A tyrosine sits on one of the target's helices, with a leucine and a threonine about a turn away, offering a binder both an aromatic ring and a hydroxyl group. It belongs to a helix-turn-helix transcriptional regulator from Amycolatopsis, paired here with a 63-residue minibinder. Every structure and effect below is a computed prediction, with no experiment behind it.

Target sequence: MTTPSGPDLAAVITLIDEHADKRLSVPELARYARVSVRWLQRRFQEELGVSPNAYIRLTRLRRIHEDLLAGDPEAGCTVEAVTSRWGVRHCGRFAAWYRSHYDELPSATLHRR

Starting binder: PSLSLEARQELLRVLKERSKKSKVPPDEFFVGAYLDVMAAAKKQGFSEEELKQIFEVFKLFRQ

Predicted structure:
């Protein structure tokens, strides 16, 4: 049996990038990538220093930041709508985490010119 | 369709400098920066090979 390219960590990362806007879980990711959950946990820890679940959360954080930059509050874009789109609760804990990465609150990003 | 050695070395240098100034834990900084760079590269139409080379730079940075 040949080793398919599916076990390649870069391919798994691409799958996360393509599916981060849904209820992606680690078991679902393993199924999409045709690998075990243990393989994912091991490879993510070894190569990236974070769990697969933490990677998914960070992917969503970045997508929220990107959507807030592109959003138009006068057209009705809100922080709550953007965070909901990516499956993230808009709460103080999220806002503090967002600020630790981007040095401003999510609302400031949305309303920035 | 591949990144030059100079571009990869410059990315690594910038990442190290930004890491020193960051308030987030190193592993979170690493992954967050990777995701931001990858998003920018995809918008500019980087090839799959160029994207893989960016990932390799980040692996070196983490070490």
């Amino acid at each position: 049996m040949t080793t398919p390219s599916g076990p390649d960590l870069a391919a798994v990362i691409t799958l996360i990038d393509e599916h981060a806007d849904k209820r992606l879980s680690v078991p679902e990711l393993a199924r999409y990538a045709r690998v075990s959950v243990r393989w994912l946990q091991r490879r993510f820890q070894e190569e990236l220093g974070v769990s697969p679940n933490a990677y998914i959360r960070l992917t969503r954080l970045r997508r929220i930041h990107e959507d807030l930059l592109a959003g138009d509050p006068e057209a009705g874009c809100t922080v709550e709508a953007v965070t909901s789109r990516w499956g993230v609760r808009h709460c103080g804990r999220f806002a503090a985490w967002y600020r630790s990465h981007y040095d401003e609150l999510p609302s400031a990003t949305l309303h920035r010119r | 369709p591949s990144l030059s050695l100079e571009a990869r070395q410059e990315l690594l240098r910038v990442l190290k400098e930004r890491s020193k100034k960051s308030k987030v834990p190193p592993d979170e900084f690493f992954v967050g920066a990777y995701l931001d760079v990858m998003a920018a590269a995809k918008k500019q139409g980087f090839s799959e090979e160029e994207l893989k080379q960016i990932f390799e730079v980040f692996k070196l940075f983490r070490q």

The first trial made Phe55His in the binder's third helix, where the phenylalanine lay against the target's Leu9, Ile13 and Leu48. Predicted binding stayed put, and the starting design remained the current lead. Histidine only grazed target Glu47, and binder Arg62 lost its hydrogen bond to the target's Leu48 backbone. The contacts did not explain why these losses were tolerated.

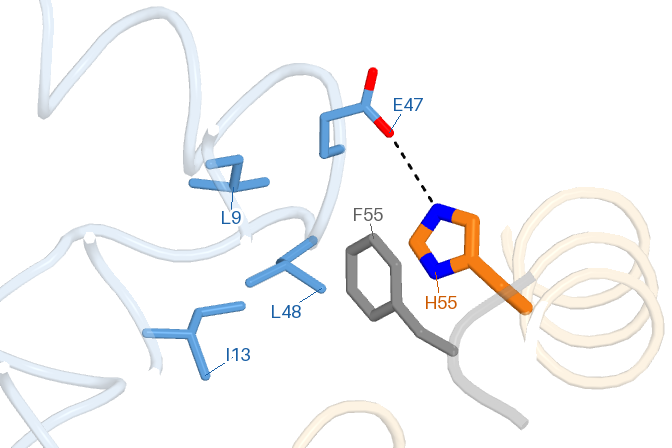
Phe55His, with the old side chain in gray, the new one in orange, and target Leu9, Ile13, Glu47 and Leu48 in blue. Dashes in these pictures mark polar contacts in a single prediction; some don't hold up in repeat predictions, and the text doesn't count them.

Val31Phe changed a second-helix valine nestled against target Val50, Tyr55 and Leu58. Following this substitution, the binder was predicted to bind far more weakly. It could no longer be placed reliably on the target, perhaps because the ring was too large for the space.

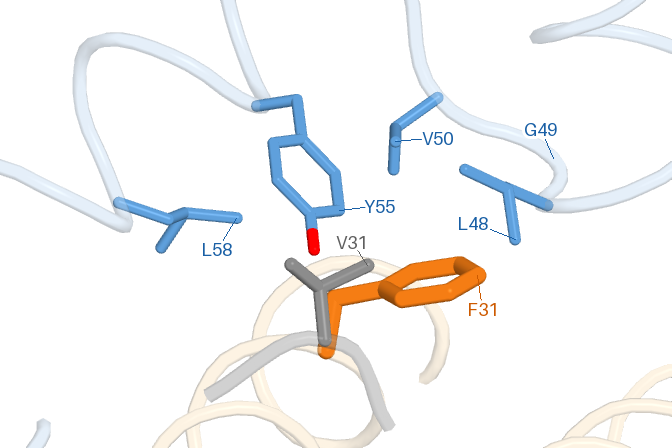
Val31Phe beside target Val50, Tyr55 and Leu58.

Lys43Met replaced a second-helix lysine with no lasting target contact. If it were made, binding would probably be untouched. Methionine found no partner either, which likely explained the tie, although binder Tyr34 slipped off target Ile13.

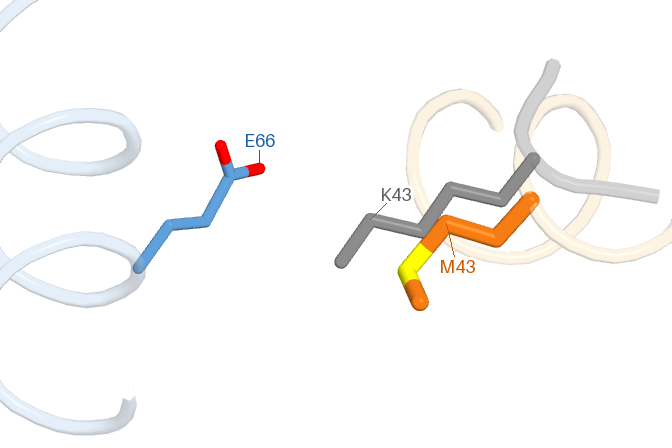
Lys43Met with target Glu66.

Leu35Ile reshaped a second-helix side chain resting on target Tyr55 and Leu58. Predicted binding went up, and this variant became the current lead. Isoleucine kept those neighbors and added target Thr59 and Arg62, while binder Asp36 formed a salt bridge with that arginine. Branching closer to the backbone apparently suited this surface.

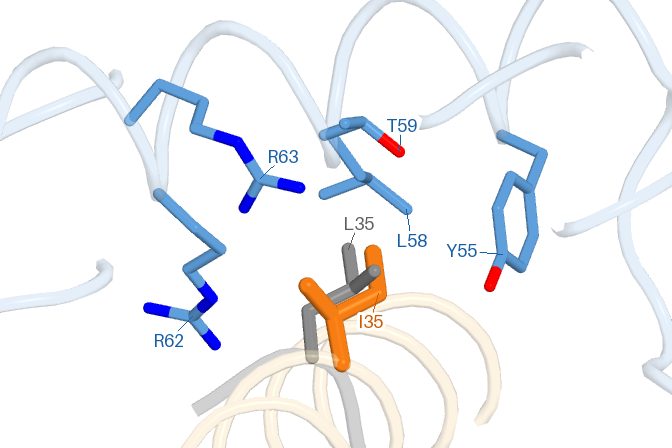
Leu35Ile among target Tyr55, Leu58, Thr59 and Arg62.

Next door, Tyr34Trp enlarged a ring that touched target Ile13. Following the change, the binder bound more weakly in the model. Tryptophan leaned on target Tyr55 and hydrogen-bonded to it, but left Ile13, so the new interactions may not have repaid that loss.

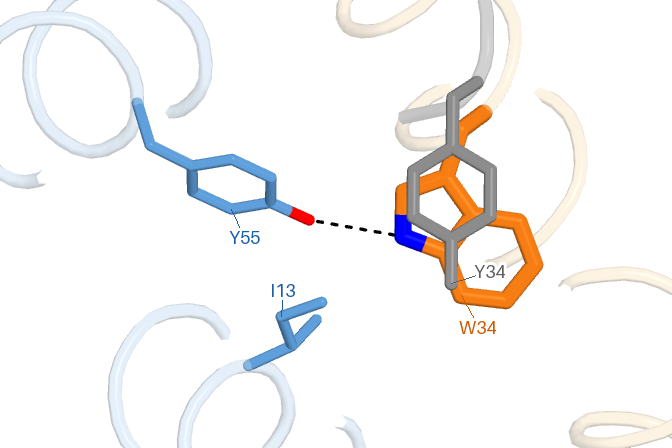
Tyr34Trp with target Ile13 and Tyr55.

Lys52Arg altered a third-helix residue that had no regular partner on the target. Binding would be expected to remain about the same. Arginine kept the positive charge and also stayed unengaged, presumably leaving the target little to distinguish.

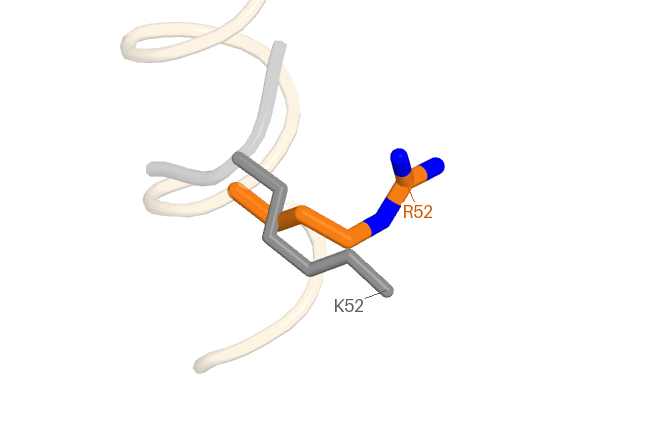
Lys52Arg, with no target residue near enough to draw.

The next trial combined Val31Ala and Phe55His. In the current lead, the valine met target Val50, Tyr55 and Leu58, while the phenylalanine only brushed target Leu9, Glu47 and Leu48. Computed binding went up, and both substitutions were carried forward. Alanine retained just the Val50 contact, and histidine hydrogen-bonded to Glu47. Binder Tyr34 also settled against target Leu48, and binder Lys59 against Glu47. A smaller side chain and a new polar partnership may have improved the fit, but this trial could not divide the credit.

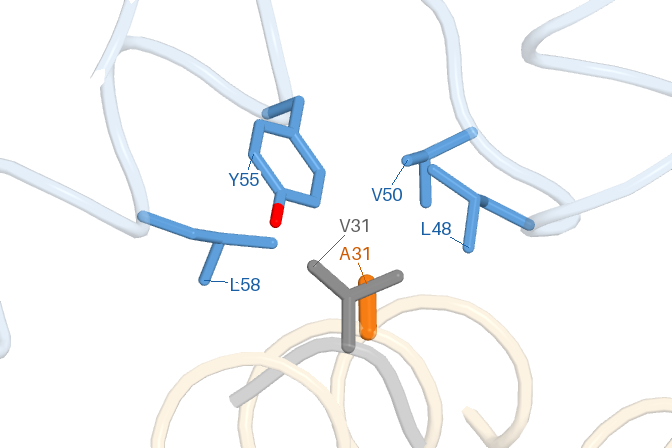
Val31Ala near target Leu48, Val50, Tyr55 and Leu58.

Tyr34Ile and Ile35Arg also came together. The binder's tyrosine had covered target Ile13, Leu48 and Tyr55, and its isoleucine target Tyr55, Leu58, Thr59 and Arg62. Following the pair, predicted binding was far weaker. Ile34 kept only Leu48, while Arg35 held its position's contacts and added hydrogen bonds involving backbone atoms. Binder His55 lost its bond to target Glu47. Removing the ring or putting a positive charge near target Arg62 could each have been responsible.

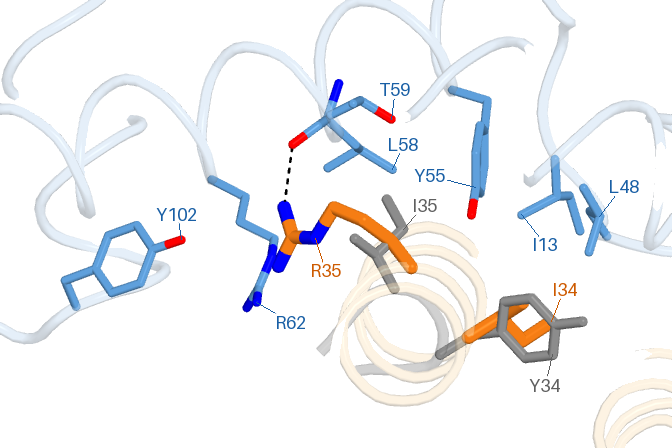
Tyr34Ile and Ile35Arg with target Ile13, Leu48, Tyr55, Leu58, Thr59 and Arg62.

Gly32Ser added a side chain where the second helix skimmed target Leu58 and Arg62. If it were made, binding would probably be unaffected. Serine made only glancing contact with target Leu58 and His101, likely too little to matter.

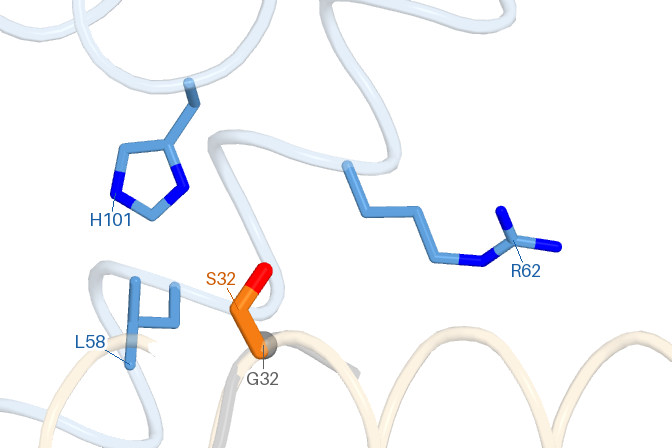
Gly32Ser beside target Leu58, Arg62 and His101.

Ala33Lys placed a charge at a second-helix position with no consistent target contact. Predicted binding went down, so alanine stayed. Lysine did not engage the target either, and the contacts offered no explanation.

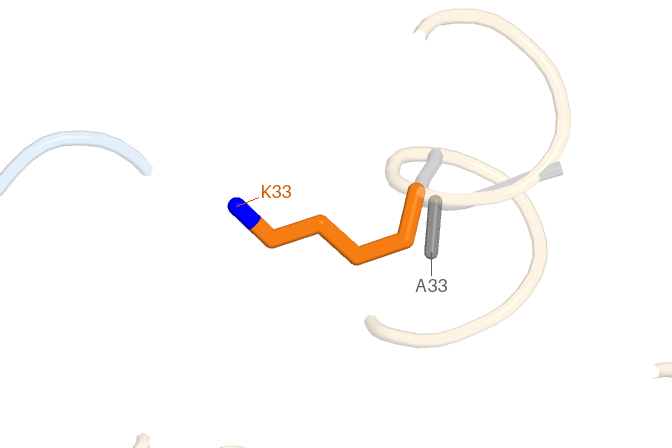
Ala33Lys, with no target residue within drawing range.

Arg62Thr shortened the binder's own arginine in the third helix, which hydrogen-bonded to the backbone of target Gln45 and Glu46 and lay across Leu48 and Gly49. Following this substitution, the binder was predicted to bind more strongly, and it became the current lead. Threonine kept all but the Gln45 bond, and binder Asp27 gained contact with target Val50. A compact side chain may have done similar work with less flexibility to surrender.

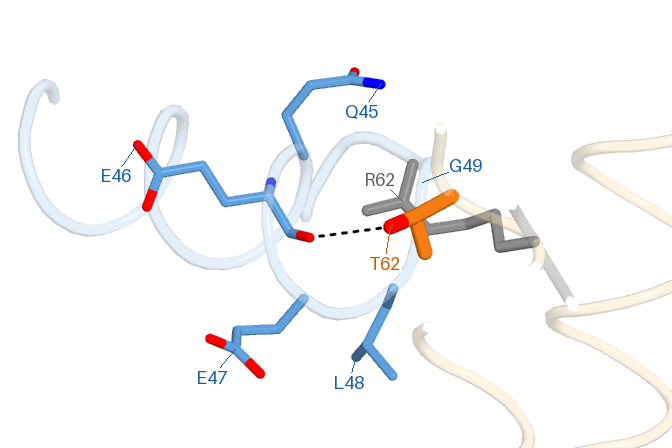
Arg62Thr along target residues Gln45 through Gly49.

His55Phe restored the binder's original phenylalanine in place of the histidine bonded to target Glu47. If this reversal were made, binding would probably be compromised. The ring touched target Leu9, Glu47 and Leu48 but could not supply the hydrogen bond. Histidine was kept, and it seemed to help only when that bond formed, which would also fit the tie in the first trial.

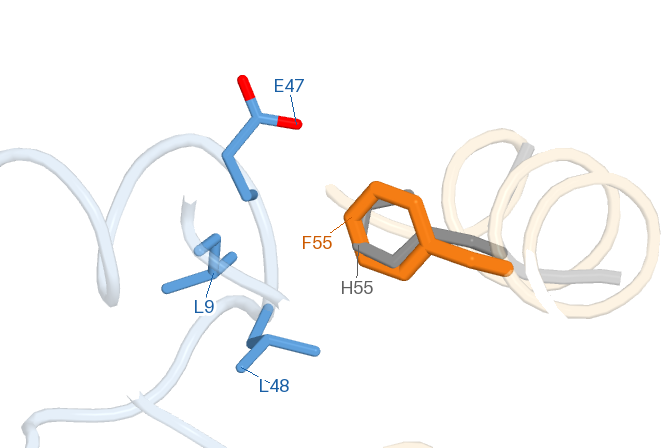
His55Phe with target Leu9, Glu47 and Leu48.

Gly32Leu revisited the binder's glycine, whose backbone now hydrogen-bonded to target Arg62. Modelled binding held steady. Leucine rested on target Leu58 and His101 without that bond, plausibly an even trade.

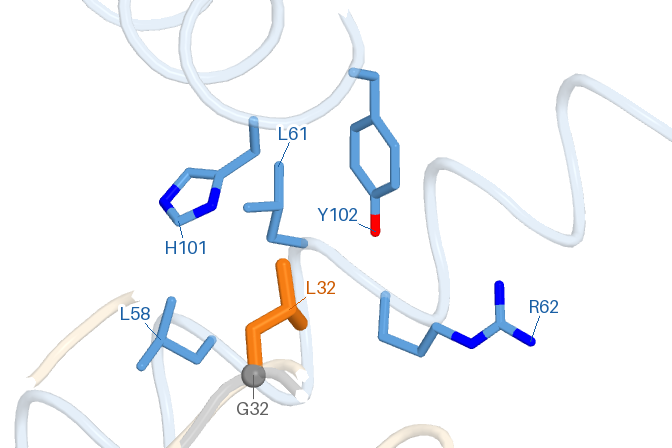
Gly32Leu near target Leu58, Arg62 and His101.

Lys42His changed a second-helix lysine whose initial salt bridge to target Asp17 had faded to a passing contact. Afterward, the binder was predicted to bind about as strongly as before. Histidine made no persistent contact, suggesting there had been little left to lose.

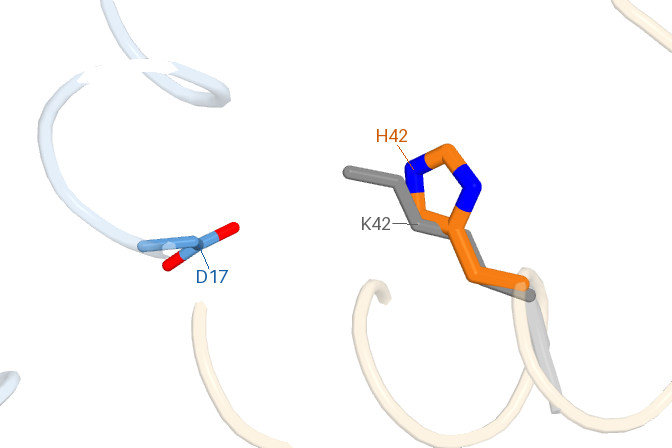
Lys42His with target Asp17.

Val24Ser fell in a binder loop that lay against target Ser100 and His101. If it were made, binding would probably be unchanged. Serine preserved both contacts and added a hydrogen bond between its backbone and that of Ser100, perhaps offsetting its smaller nonpolar surface.

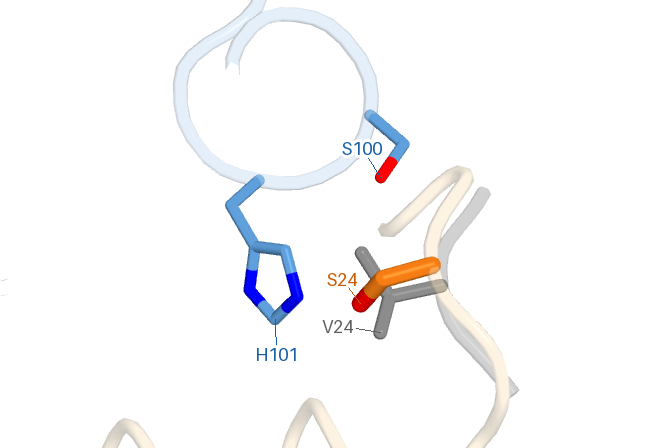
Val24Ser beside target Ser100 and His101.

Glu28Arg reversed the charge of a second-helix residue hydrogen-bonded to target Trp97 and His101. Predicted binding fell. Arginine merely brushed target Val50, Ala54, Leu58 and His101. Glutamate can accept hydrogen bonds from ring NH groups, whereas arginine's side chain is a donor, which likely accounted for the drop.

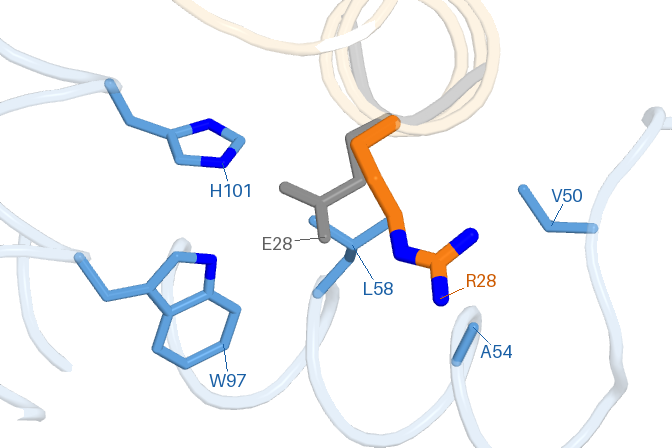
Glu28Arg among target Val50, Ala54, Leu58, Trp97 and His101.

Gly32Tyr put a large ring on the glycine whose backbone bonded to target Arg62. Following it, computed binding was about as strong as before. Tyrosine spread over target Leu58, Leu61, Arg62, His101 and Tyr102, hydrogen-bonding to the last. However, binder Ile35 and Asp36 lost their packing against that arginine, so gains and losses may have cancelled.

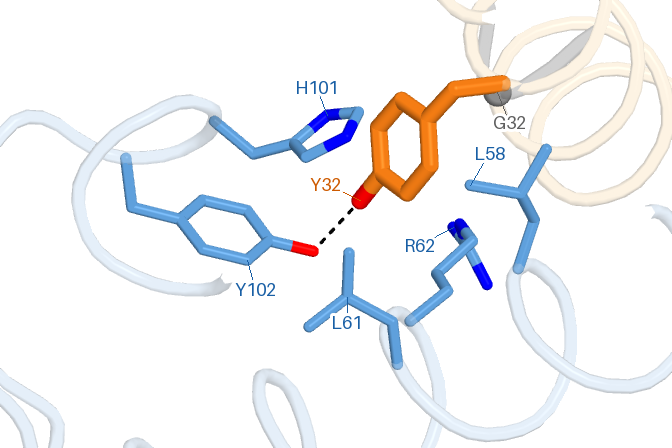
Gly32Tyr with target Leu58, Leu61, Arg62, His101 and Tyr102.

Thr62Ser trimmed a methyl group from the binder threonine that bonded to the target's Glu46 backbone and touched Leu48 and Gly49. If it were made, binding would probably be much the same. Serine lost Gly49 but kept the rest, suggesting that a small hydroxyl-bearing side chain sufficed.

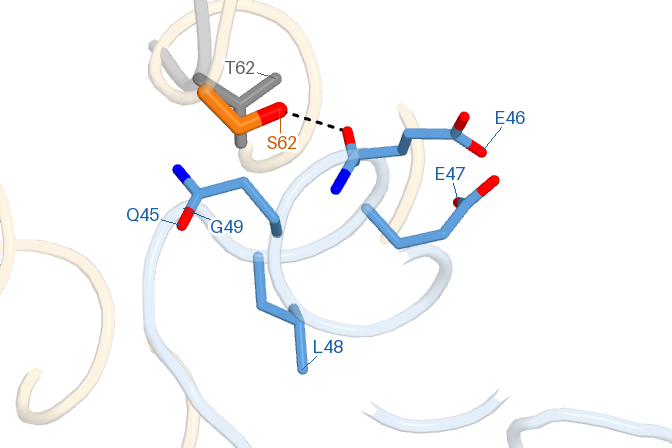
Thr62Ser along target residues Gln45 through Gly49.

The best design overall carried Val31Ala, Leu35Ile, Phe55His and Arg62Thr, and its predicted binding ranked far above that of the start.

Final binder: PSLSLEARQELLRVLKERSKKSKVPPDEFFAGAYIDVMAAAKKQGFSEEELKQIHEVFKLFTQ

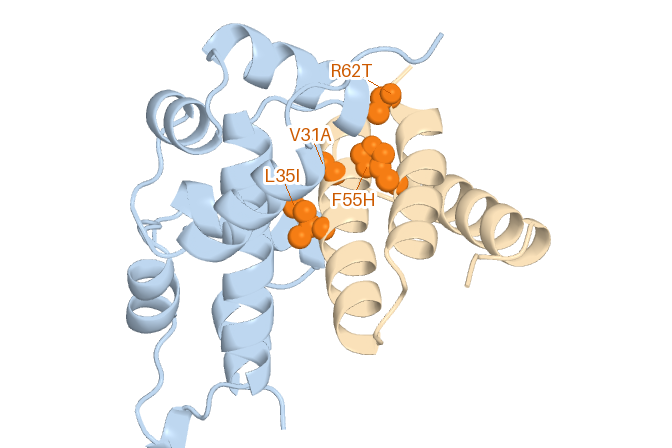
The final complex, with the target in pale blue, the binder in pale orange, and side chains that differ from the start as orange spheres.

For this target, the predictions favored a closely fitted nonpolar center on the binder's second helix. That meant isoleucine at position 35 against target Tyr55, Leu58, Thr59 and Arg62, tyrosine at 34 across target Ile13, Leu48 and Tyr55, and a small residue at 31 beside target Val50. Around this center they favored matched polar groups: binder Glu28 for target Trp97 and His101, binder His55 for target Glu47, and threonine or serine at binder position 62 for the target's Glu46 backbone. Salt bridges from binder Asp36 to target Arg62 and binder Lys59 to target Glu47 accompanied these, though neither binder residue was varied.

Binder positions 24, 32, 42, 43 and 52 tolerated the substitutions tried without benefiting. The changes to avoid, according to the predictions, were a bulky ring at 31, tryptophan at 34, arginine at 28, lysine at 33, the pairing of Ile34 with Arg35, and a return to phenylalanine at 55 once histidine had its hydrogen bond.